The site on this target, a putative toxin-antitoxin system antitoxin component (TIGR02293 family) from Pseudomonadaceae, posed a problem of mixed chemistry. Acidic, basic and amide side chains lay among nonpolar ones on helices and their connecting loops, so an antibody Fv had to cover hydrophobic surface while accommodating the polar groups beside it. All structures and binding effects described here were computed, and none was tested by experiment.

Target sequence: MASAVIKRFTPSRRTDDSLWDEIGLPSRGEALYRVVRDGLRYSTFCQIAELAGTDSKLLAEILDISPTTAHRRAKAGRFSPHESDRIIRFAQALAAAVKLFEGDRVQARSWMQAPVKGLGNKPPVDMLATSVEAEAVLDLIGRLEHGIVA

Starting Fv: VH: QVQLQESGPGLVKPSETLSLTCTVSGYSINPRYFWGWIRQPPGKGLEWIGSINARGSTEYNPSLKTRVTISVDTSKNQFSLKLSSVTAADTAVYYCARVDLEVDENSPFPSISLDIWGQGTMVTVSS VL: QSALTQPPSASGSPGQSVTISCTGTSSDVGRYDSFSWYQQHPGKAPKLMIYEVSKRPSGVPDRFSGSKSGNTASLTVSGLQAEDEADYYCSSLARNSLFVFGGGTKLTVL

Backbone model:
């Protein structure tokens, strides 16, 4: 009966880097730190927005990057390290959500924007402005992955 | 009381674009909810078209995705559907609905429901 | 065809109970506990009757109940009344599509 398969979710033991490979970024470690310190390319930001089911204007708003700043970064071609850190935090949350939904990007994007009762009815996208909130989002995803196994 | 009302032309010629607007009253469009379009051909079942939220984030039925655009105008408290390159197969009653998509911190799966519906509007595709 | 399969019809006499099934036909549909049920009278918009498998919105009588076993959700209408005669649609999350409907069941009250 298919119910035994449905009741058991075995998380990947290896890092699934397909989303990171698609946008041309390392998924973790010193290579990622260097990307952040050098400043994320504006073109990569646009790719991240596309993967999130949105556009660069809306993603900038989500990340509290003003329209004036976003316009300057589009012209300069790169974000500051501080802005790049916020963008990568978003990508990390999106990648974790995609993994939670076993590669289903539609459900991951929708989950990122749905109110979560345990987070004060805030959607995960609104909890990525600070590292404390972002940790809460990633911790929730991790807990849900283990709950799926149960 | 929250009400949704569809409006738009009831007759559309083949190959043209079907365009409908849903006006929301009694509730201001905000990120709490998604806003969806559903259709029902005469004598047939319900078919999901897609959704949008107040920030403009969209998700579409894959079978229609290449022809569908949903947009939102929060200043008018409206959201809209455009379906391009229509044929007779697109003849249907079109409904708008409020989409309640919620995540419980203890559940691995989101809850989704269409808790408020418009009355529906018939759109006929004919020469 | 819909990825959620419902019987095309069901019937019962006033006062009896009727159960309508809704089965996911692939691992991409019905794997989540996201089933909901809608009632539609002729010429009217659908109305939400059950969400999250078994929860009732305010104003829906408790003679409407929902349950799930595996990939099959069930809507039970107890104490059938004439006004329960309608079409009933289940729905669920679906892979790569936020939402999918079943084909519908026409409930006749005899």
């Amino acid at each position: 009966m298919a119910s035994a398969v449905i009741k058991r979710f075995t998380p990947s033991r290896r890092t699934d880097d397909s989303l990171w490979d698609e946008i041309g970024l390392p998924s973790r470690g010193e290579a990622l730190y260097r990307v952040v310190r050098d400043g994320l390319r504006y073109s990569t930001f646009c790719q991240i927005a596309e993967l999130a089911g949105t556009d660069s204007k809306l993603l900038a708003e989500i990340l509290d990057i003003s329209p004036t700043t976003a316009h300057r970064r589009a012209k300069a071609g790169r974000f500051s390290p501080h802005e790049s850190d916020r963008i990568i935090r978003f990508a990390q949350a999106l990648a974790a959500a995609v993994k939670l939904f076993e590669g289903d990007r539609v459900q991951a994007r929708s989950w990122m924007q749905a109110p979560v009762k345990g987070l004060g009815n805030k959607p995960p996208v609104d909890m990525l402005a600070t590292s404390v909130e972002a940790e809460a989002v990633l911790d929730l995803i991790g807990r849900l992955e283990h709950g799926i196994v149960a | 009381q929250v009400q949704l009302q569809e409006s738009g032309p009831g007759l559309v010629k083949p190959s043209e674009t079907l365009s409908l607007t849903c006006t929301v009253s009694g509730y201001s469009i905000n990120p709490r909810y998604f806003w969806g379009w559903i259709r029902q051909p005469p004598g047939k079942g319900l078919e999901w078209i897609g959704s949008i939220n107040a920030r403009g984030s969209t998700e579409y039925n894959p079978s229609l995705k290449t022809r569908v655009t949903i947009s939102v105008d929060t200043s008018k408290n409206q959201f809209s559907l455009k379906l391009s390159s229509v044929t007779a197969a697109d003849t249907a009653v079109y409904y708008c609905a409020r989409v309640d998509l919620e995540v419980d911190e203890n559940s691995p799966f989101p809850s989704i429901s269409l808790d408020i519906w418009g009355q529906g509007t018939m759109v006929t595709v004919s020469s | 065809q819909s990825a959620l399969t419902q019987p095309p019809s069901a019937s019962g006499s006033p006062g009896q109970s009727v159960t309508i099934s809704c089965t996911g036909t692939s691992s991409d549909v019905g794997r989540y506990d996201s089933f909901s049920w809608y009632q539609q009278h002729p010429g009217k918009a659908p109305k939400l009757m059950i969400y999250e498998v078994s929860k009732r919105p305010s104003g829906v009588p408790d003679r409407f109940s929902g349950s799930k076993s595996g990939n099959t959700a069930s809507l039970t209408v107890s104490g059938l009344q004439a006004e329960d005669e309608a079409d009933y649609y289940c729905s669920s999350l679906a892979r790569n599509s936020l939402f999918v409907f079943g084909g519908g069941t026409k409930l006749t009250v005899l």

Binder residues carry the prefix H: (heavy chain) or L: (light chain), and target residues have none. Numbering is sequential along each chain. Each design was compared with the parent sequence, meaning the best one up to that point.

## Design 1

H:P110I replaced a CDR-H3 proline that rested against F101. Predicted binding was stronger, and this became the parent sequence. The isoleucine kept F101 and also reached Q107, while H:V103 gained contact with A114. The branched side chain probably covered this partly aromatic surface more fully than the compact proline ring.

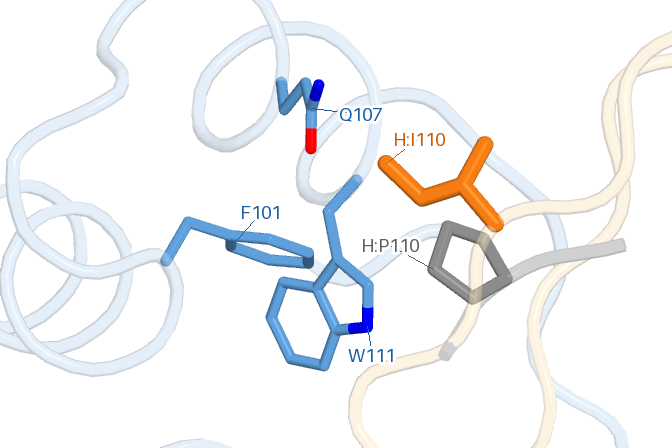
H:P110I near F101, Q107 and W111, with the old side chain in gray, the new one in orange and target residues in blue. Here and below, any dashes link polar atoms that lie close in one sampled model; the discussion ignores those that don't recur across predictions.

## Design 2

L:R31F removed a CDR-L1 salt bridge with E102, and L:S97R replaced a CDR-L3 serine at the fringe of V106 and Q107. The modelled interaction got weaker, and both were dropped. L:R97 hydrogen-bonded to S110, but L:F31 only grazed Q107, and H:E59 lost its salt bridge with R109. The lost charge pairs plausibly outweighed the new bond.

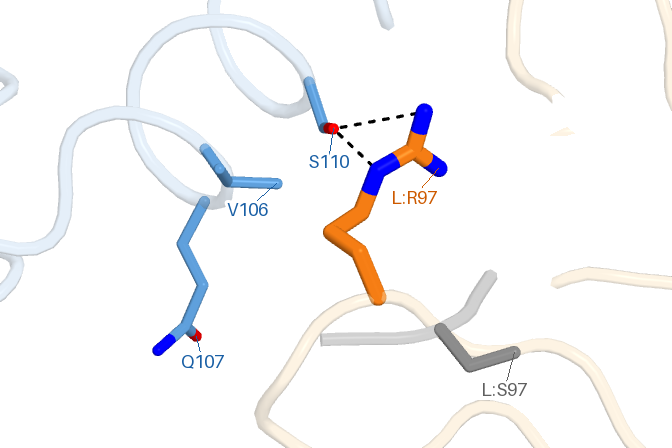
L:S97R near V106, Q107 and S110, with the old binder superposed on the new pose.

## Design 3

H:L101T changed a CDR-H3 leucine lying against A114, and L:L98F a CDR-L3 leucine that skimmed V106 and S110. The pair gave weaker predicted binding and was discarded. L:F98 sat more closely against both its neighbours, whereas H:T101 hardly reached A114. A smaller, more polar side chain may have suited the alanine's methyl group less well.

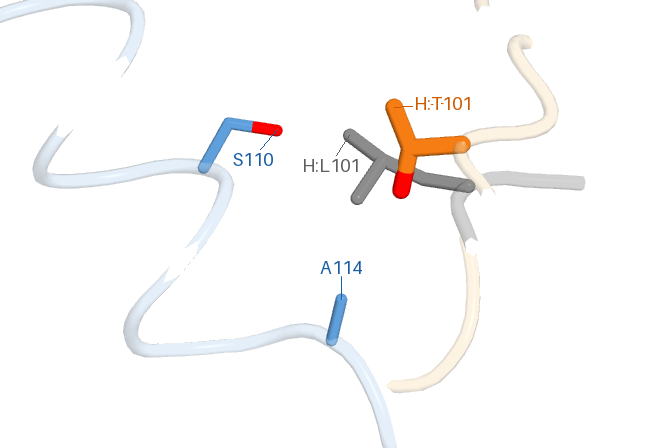
H:L101T beside S110 and A114.

## Design 4

H:N53S shortened a CDR-H2 residue hydrogen-bonded to Q113, and H:L101I reshaped the leucine against A114. The modelled interaction got stronger, and both entered the parent sequence. H:S53 kept the bond and nestled against Q113, H:I101 retained A114, and H:F34 gained S110. However, H:V103 lost A114 and V116, and L:A94 lost its backbone bond to Q107. A closer fit around Q113 could explain the gain, although neither replacement was tested alone.

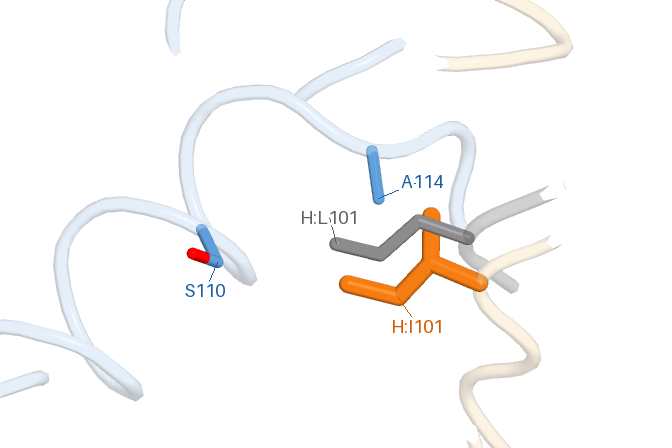
H:L101I beside S110 and A114.

## Design 5

H:R32S replaced a CDR-H1 arginine in marginal contact with P115, and L:R95N a CDR-L3 arginine hydrogen-bonded to the E102 backbone. Predicted binding was far weaker, so the parent sequence stood. H:S32 remained marginal, while L:N95 lost the bond and only brushed D104. The long cationic side chain at L:95 probably suited this acidic loop, though H:R32 may also have contributed.

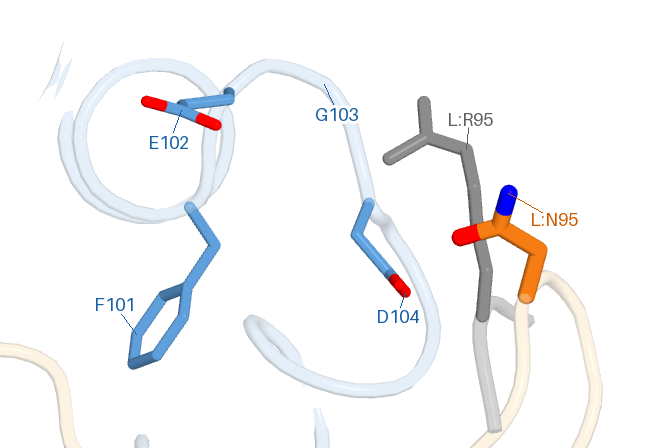
L:R95N near F101, E102, G103 and D104.

## Design 6

L:N96F altered a residue whose backbone bonded to D104, and L:L98Y a leucine now settled against V106. The result was a weaker modelled interaction, and neither was kept. Both contacts survived, and L:F96 added side-chain contact with D104. Several heavy-chain contacts shifted, with H:F34 leaving S110 and H:S57 trading its bond to G53 for one to Q113. A phenyl ring beside a carboxylate may have been unfavorable, or the added bulk may have disturbed the fit.

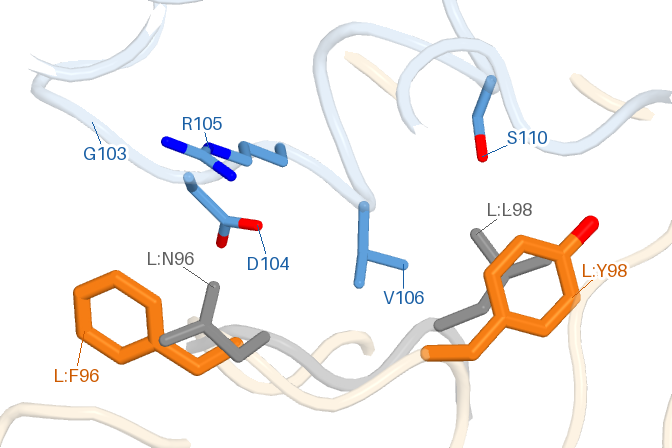
L:N96F and L:L98Y near G103, D104, R105, V106 and S110.

## Design 7

L:L98F was tried alone on the leucine contacting V106. Predicted binding was essentially unchanged, and the leucine stayed. Phenylalanine made the same contact, so either hydrophobic side chain seemed adequate. This pointed to H:L101T as the likelier liability in design 3, although the parent sequence had since changed.

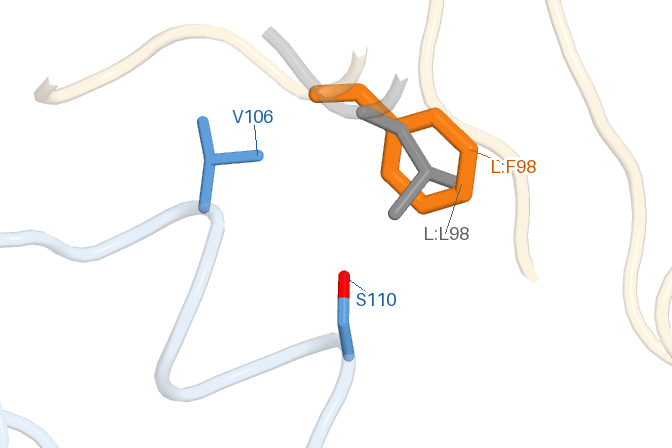
L:L98F beside V106 and S110.

## Design 8

H:E59L replaced the CDR-H2 glutamate that touched V106 and formed a salt bridge with R109, while H:I101T changed the isoleucine against A114. The modelled interaction got much weaker, and the design was set aside. H:L59 lay against R109 and S110 but could not pair with the charge. H:T101 still touched A114, while H:S53 lost its hold on Q113. The missing salt bridge was a likely cause, perhaps compounded by the threonine.

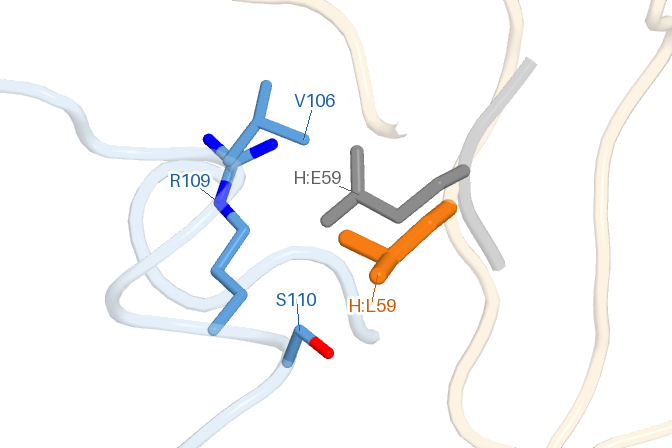
H:E59L near V106, R109 and S110.

## Design 9

H:P31S replaced a CDR-H1 proline resting on P123, and H:S53A removed the hydroxyl bonded to Q113. Predicted binding stayed about level, and neither was carried forward. H:S31 made no lasting contact and H:A53 scarcely met Q113, but H:S57 now bonded to Q113 and H:R32 settled against P115. These neighbours may have compensated.

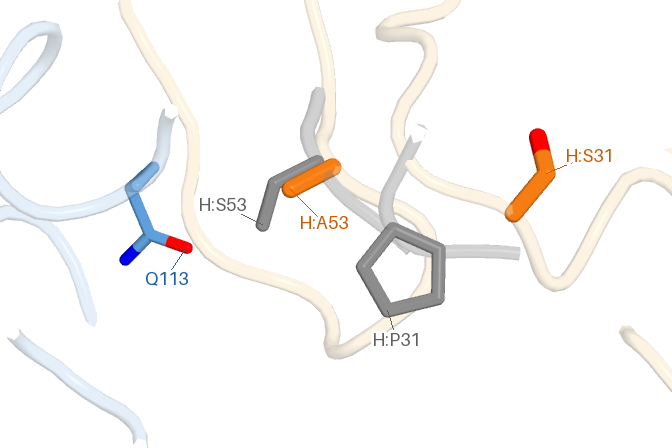
H:P31S and H:S53A shown with Q113, with the old binder superposed on the new pose.

## Design 10

H:P31V changed the same proline at P123, and H:F34G removed a CDR-H1 ring lying against S110 and Q113. The modelled interaction held roughly steady, leaving the parent sequence in place. Neither new residue kept a stable target contact, although H:R32 gained P115 and H:V103 gained V116. The contacts did not clearly explain why losing the ring cost so little.

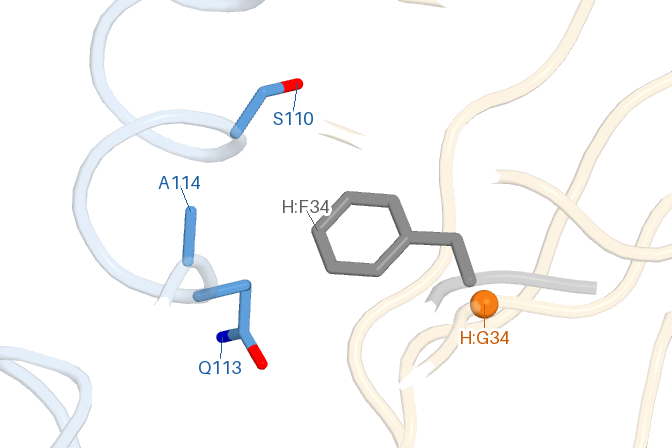
H:F34G near S110, Q113 and A114.

## Design 11

In CDR-H2, H:R55N replaced the salt-bridge partner of D126, and H:S57I a serine that bonded to the G53 backbone and touched Q113. There was no appreciable change in predicted binding, and the pair was not adopted. H:N55 hydrogen-bonded to D126, while H:I57 spread over G53, T54 and Q113. A neutral donor may have sufficed for D126, or the added packing may have offset the lost charge.

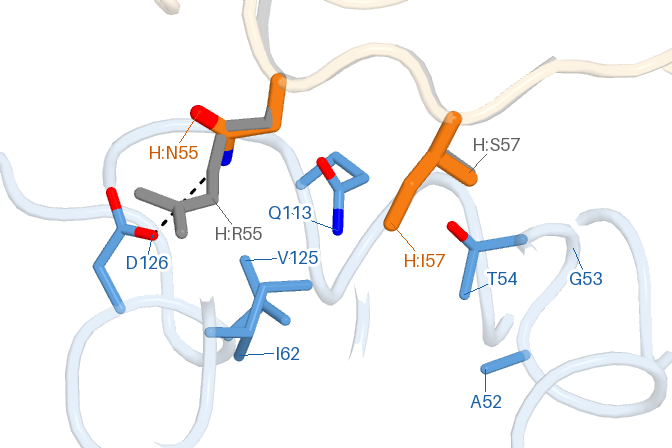
H:S57I and H:R55N near A52, G53, T54, I62, Q113, V125 and D126.

## Design 12

H:P31R again replaced the proline at P123, and H:N106L a CDR-H3 asparagine just within reach of L144. Predicted binding was much the same, and the parent sequence was retained. H:R31 found no consistent partner, and H:L106 remained at the edge of L144. Both positions appeared peripheral.

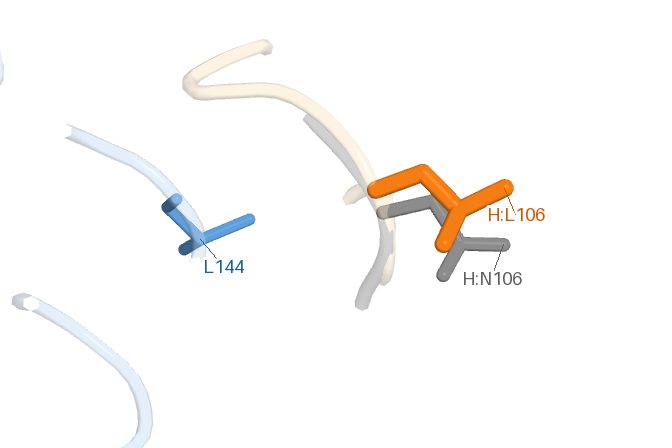
H:N106L near L144.

## Design 13

H:E59I alone replaced the glutamate that contacted V106 and paired with R109. The modelled interaction weakened, and the glutamate was kept. Isoleucine met S110 instead, and H:S57 lost its bond to G53. Together with design 8, this suggested that aliphatic contact could not substitute for a carboxylate facing R109.

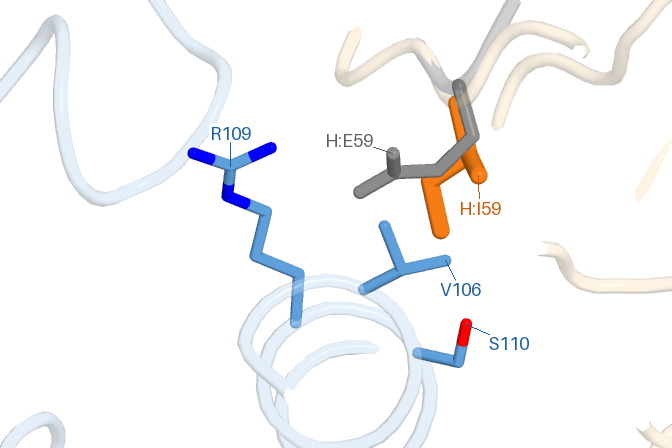
H:E59I near V106, R109 and S110.

## Design 14

H:S57A trimmed the serine that bonded to the G53 backbone and touched Q113, and H:N106W enlarged the asparagine near L144. Predicted binding was stronger, and the pair passed into the parent sequence. H:A57 gave up the bond but stayed against Q113, while H:W106 lightly touched L144 and V149. The indole may have shielded some nonpolar surface, but such faint contacts did not account well for the gain, and neither replacement was isolated.

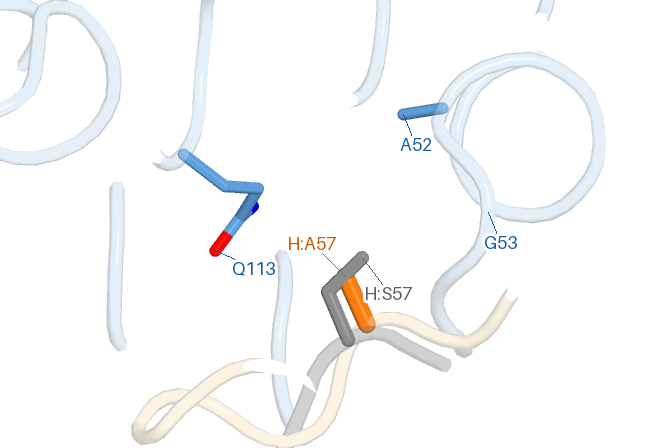
H:S57A near A52, G53 and Q113.

## Design 15

In CDR-H3, H:S107G replaced a serine bordering L144, and H:P108K a proline seated against L100 and F101. Weaker predicted binding followed, and both were rejected. The H:G107 backbone bonded to W111, but H:K108 made only glancing contact with L100 and F101. Lysine probably matched this hydrophobic patch poorly, and both replacements may have loosened the loop.

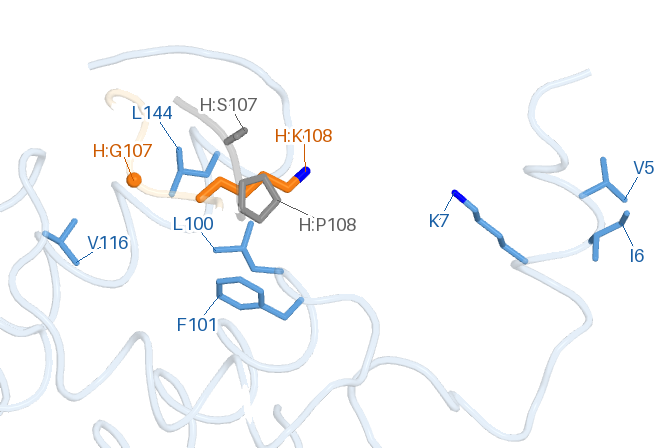
H:P108K and H:S107G near V5, I6, K7, L100, F101, V116 and L144.

## Design 16

H:S53L replaced the serine bonded to Q113, and H:P108V the proline against L100 and F101. The modelled interaction became far weaker, and neither was retained. H:V108 kept both contacts and added I148. H:L53 touched Q113 without a hydrogen bond, and H:P31, H:F34 and H:A57 lost P123, A114 and Q113, respectively. Since alanine had been tolerated at H:53, crowding seemed likelier than the lost bond, though removing the proline's rigidity may also have mattered.

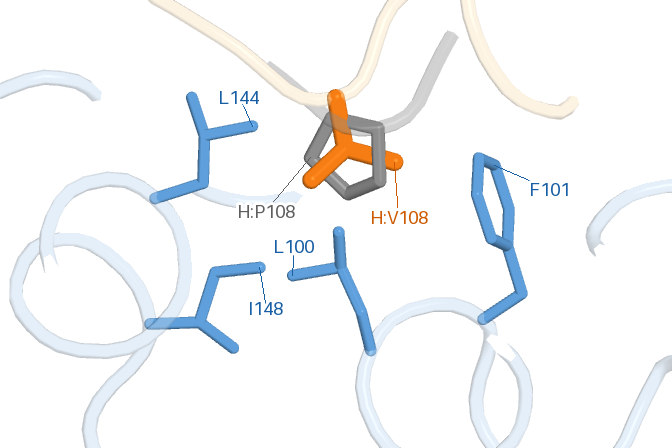
H:P108V near L100, F101, L144 and I148.

## What the predictions favored

Design 14 was the best overall, carrying H:N53S, H:S57A, H:L101I, H:N106W and H:P110I. Its predicted binding was far stronger than that of the starting Fv, and its interface was modelled with confidence.

Final Fv: VH: QVQLQESGPGLVKPSETLSLTCTVSGYSINPRYFWGWIRQPPGKGLEWIGSISARGATEYNPSLKTRVTISVDTSKNQFSLKLSSVTAADTAVYYCARVDIEVDEWSPFISISLDIWGQGTMVTVSS VL: QSALTQPPSASGSPGQSVTISCTGTSSDVGRYDSFSWYQQHPGKAPKLMIYEVSKRPSGVPDRFSGSKSGNTASLTVSGLQAEDEADYYCSSLARNSLFVFGGGTKLTVL

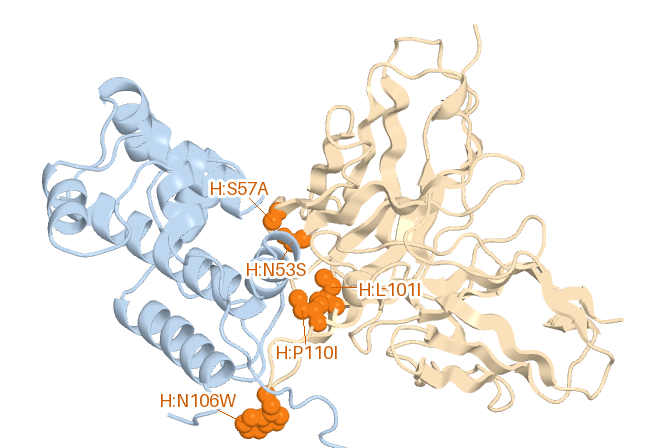
The final complex, with the target in pale blue, the binder in pale orange and side chains that differ from the start as orange spheres.

The predictions favored a nonpolar CDR-H3 surface over L100, F101 and W111, supplied by H:P108, H:I110 and H:V103. Isoleucine at H:110 was the only gain traced to a single replacement. Around this patch they favored complementary charges, most clearly H:E59 facing R109 and, on evidence from paired replacements, L:R31 and L:R95 at the E102 loop. They also leaned toward small residues at H:53 and H:57 beside Q113, and an aliphatic residue at H:101 near A114. Tryptophan at H:106 accompanied a gain, but its own contribution was unresolved.

H:31, H:34 and H:55 tolerated the replacements tried, and L:98 accepted leucine or phenylalanine. The models argued against hydrophobic replacements at H:59 and, less directly, against removing either light-chain arginine, threonine at H:101, a bulky residue at H:53, paired aromatics at L:96 and L:98, and loss of the proline at H:108.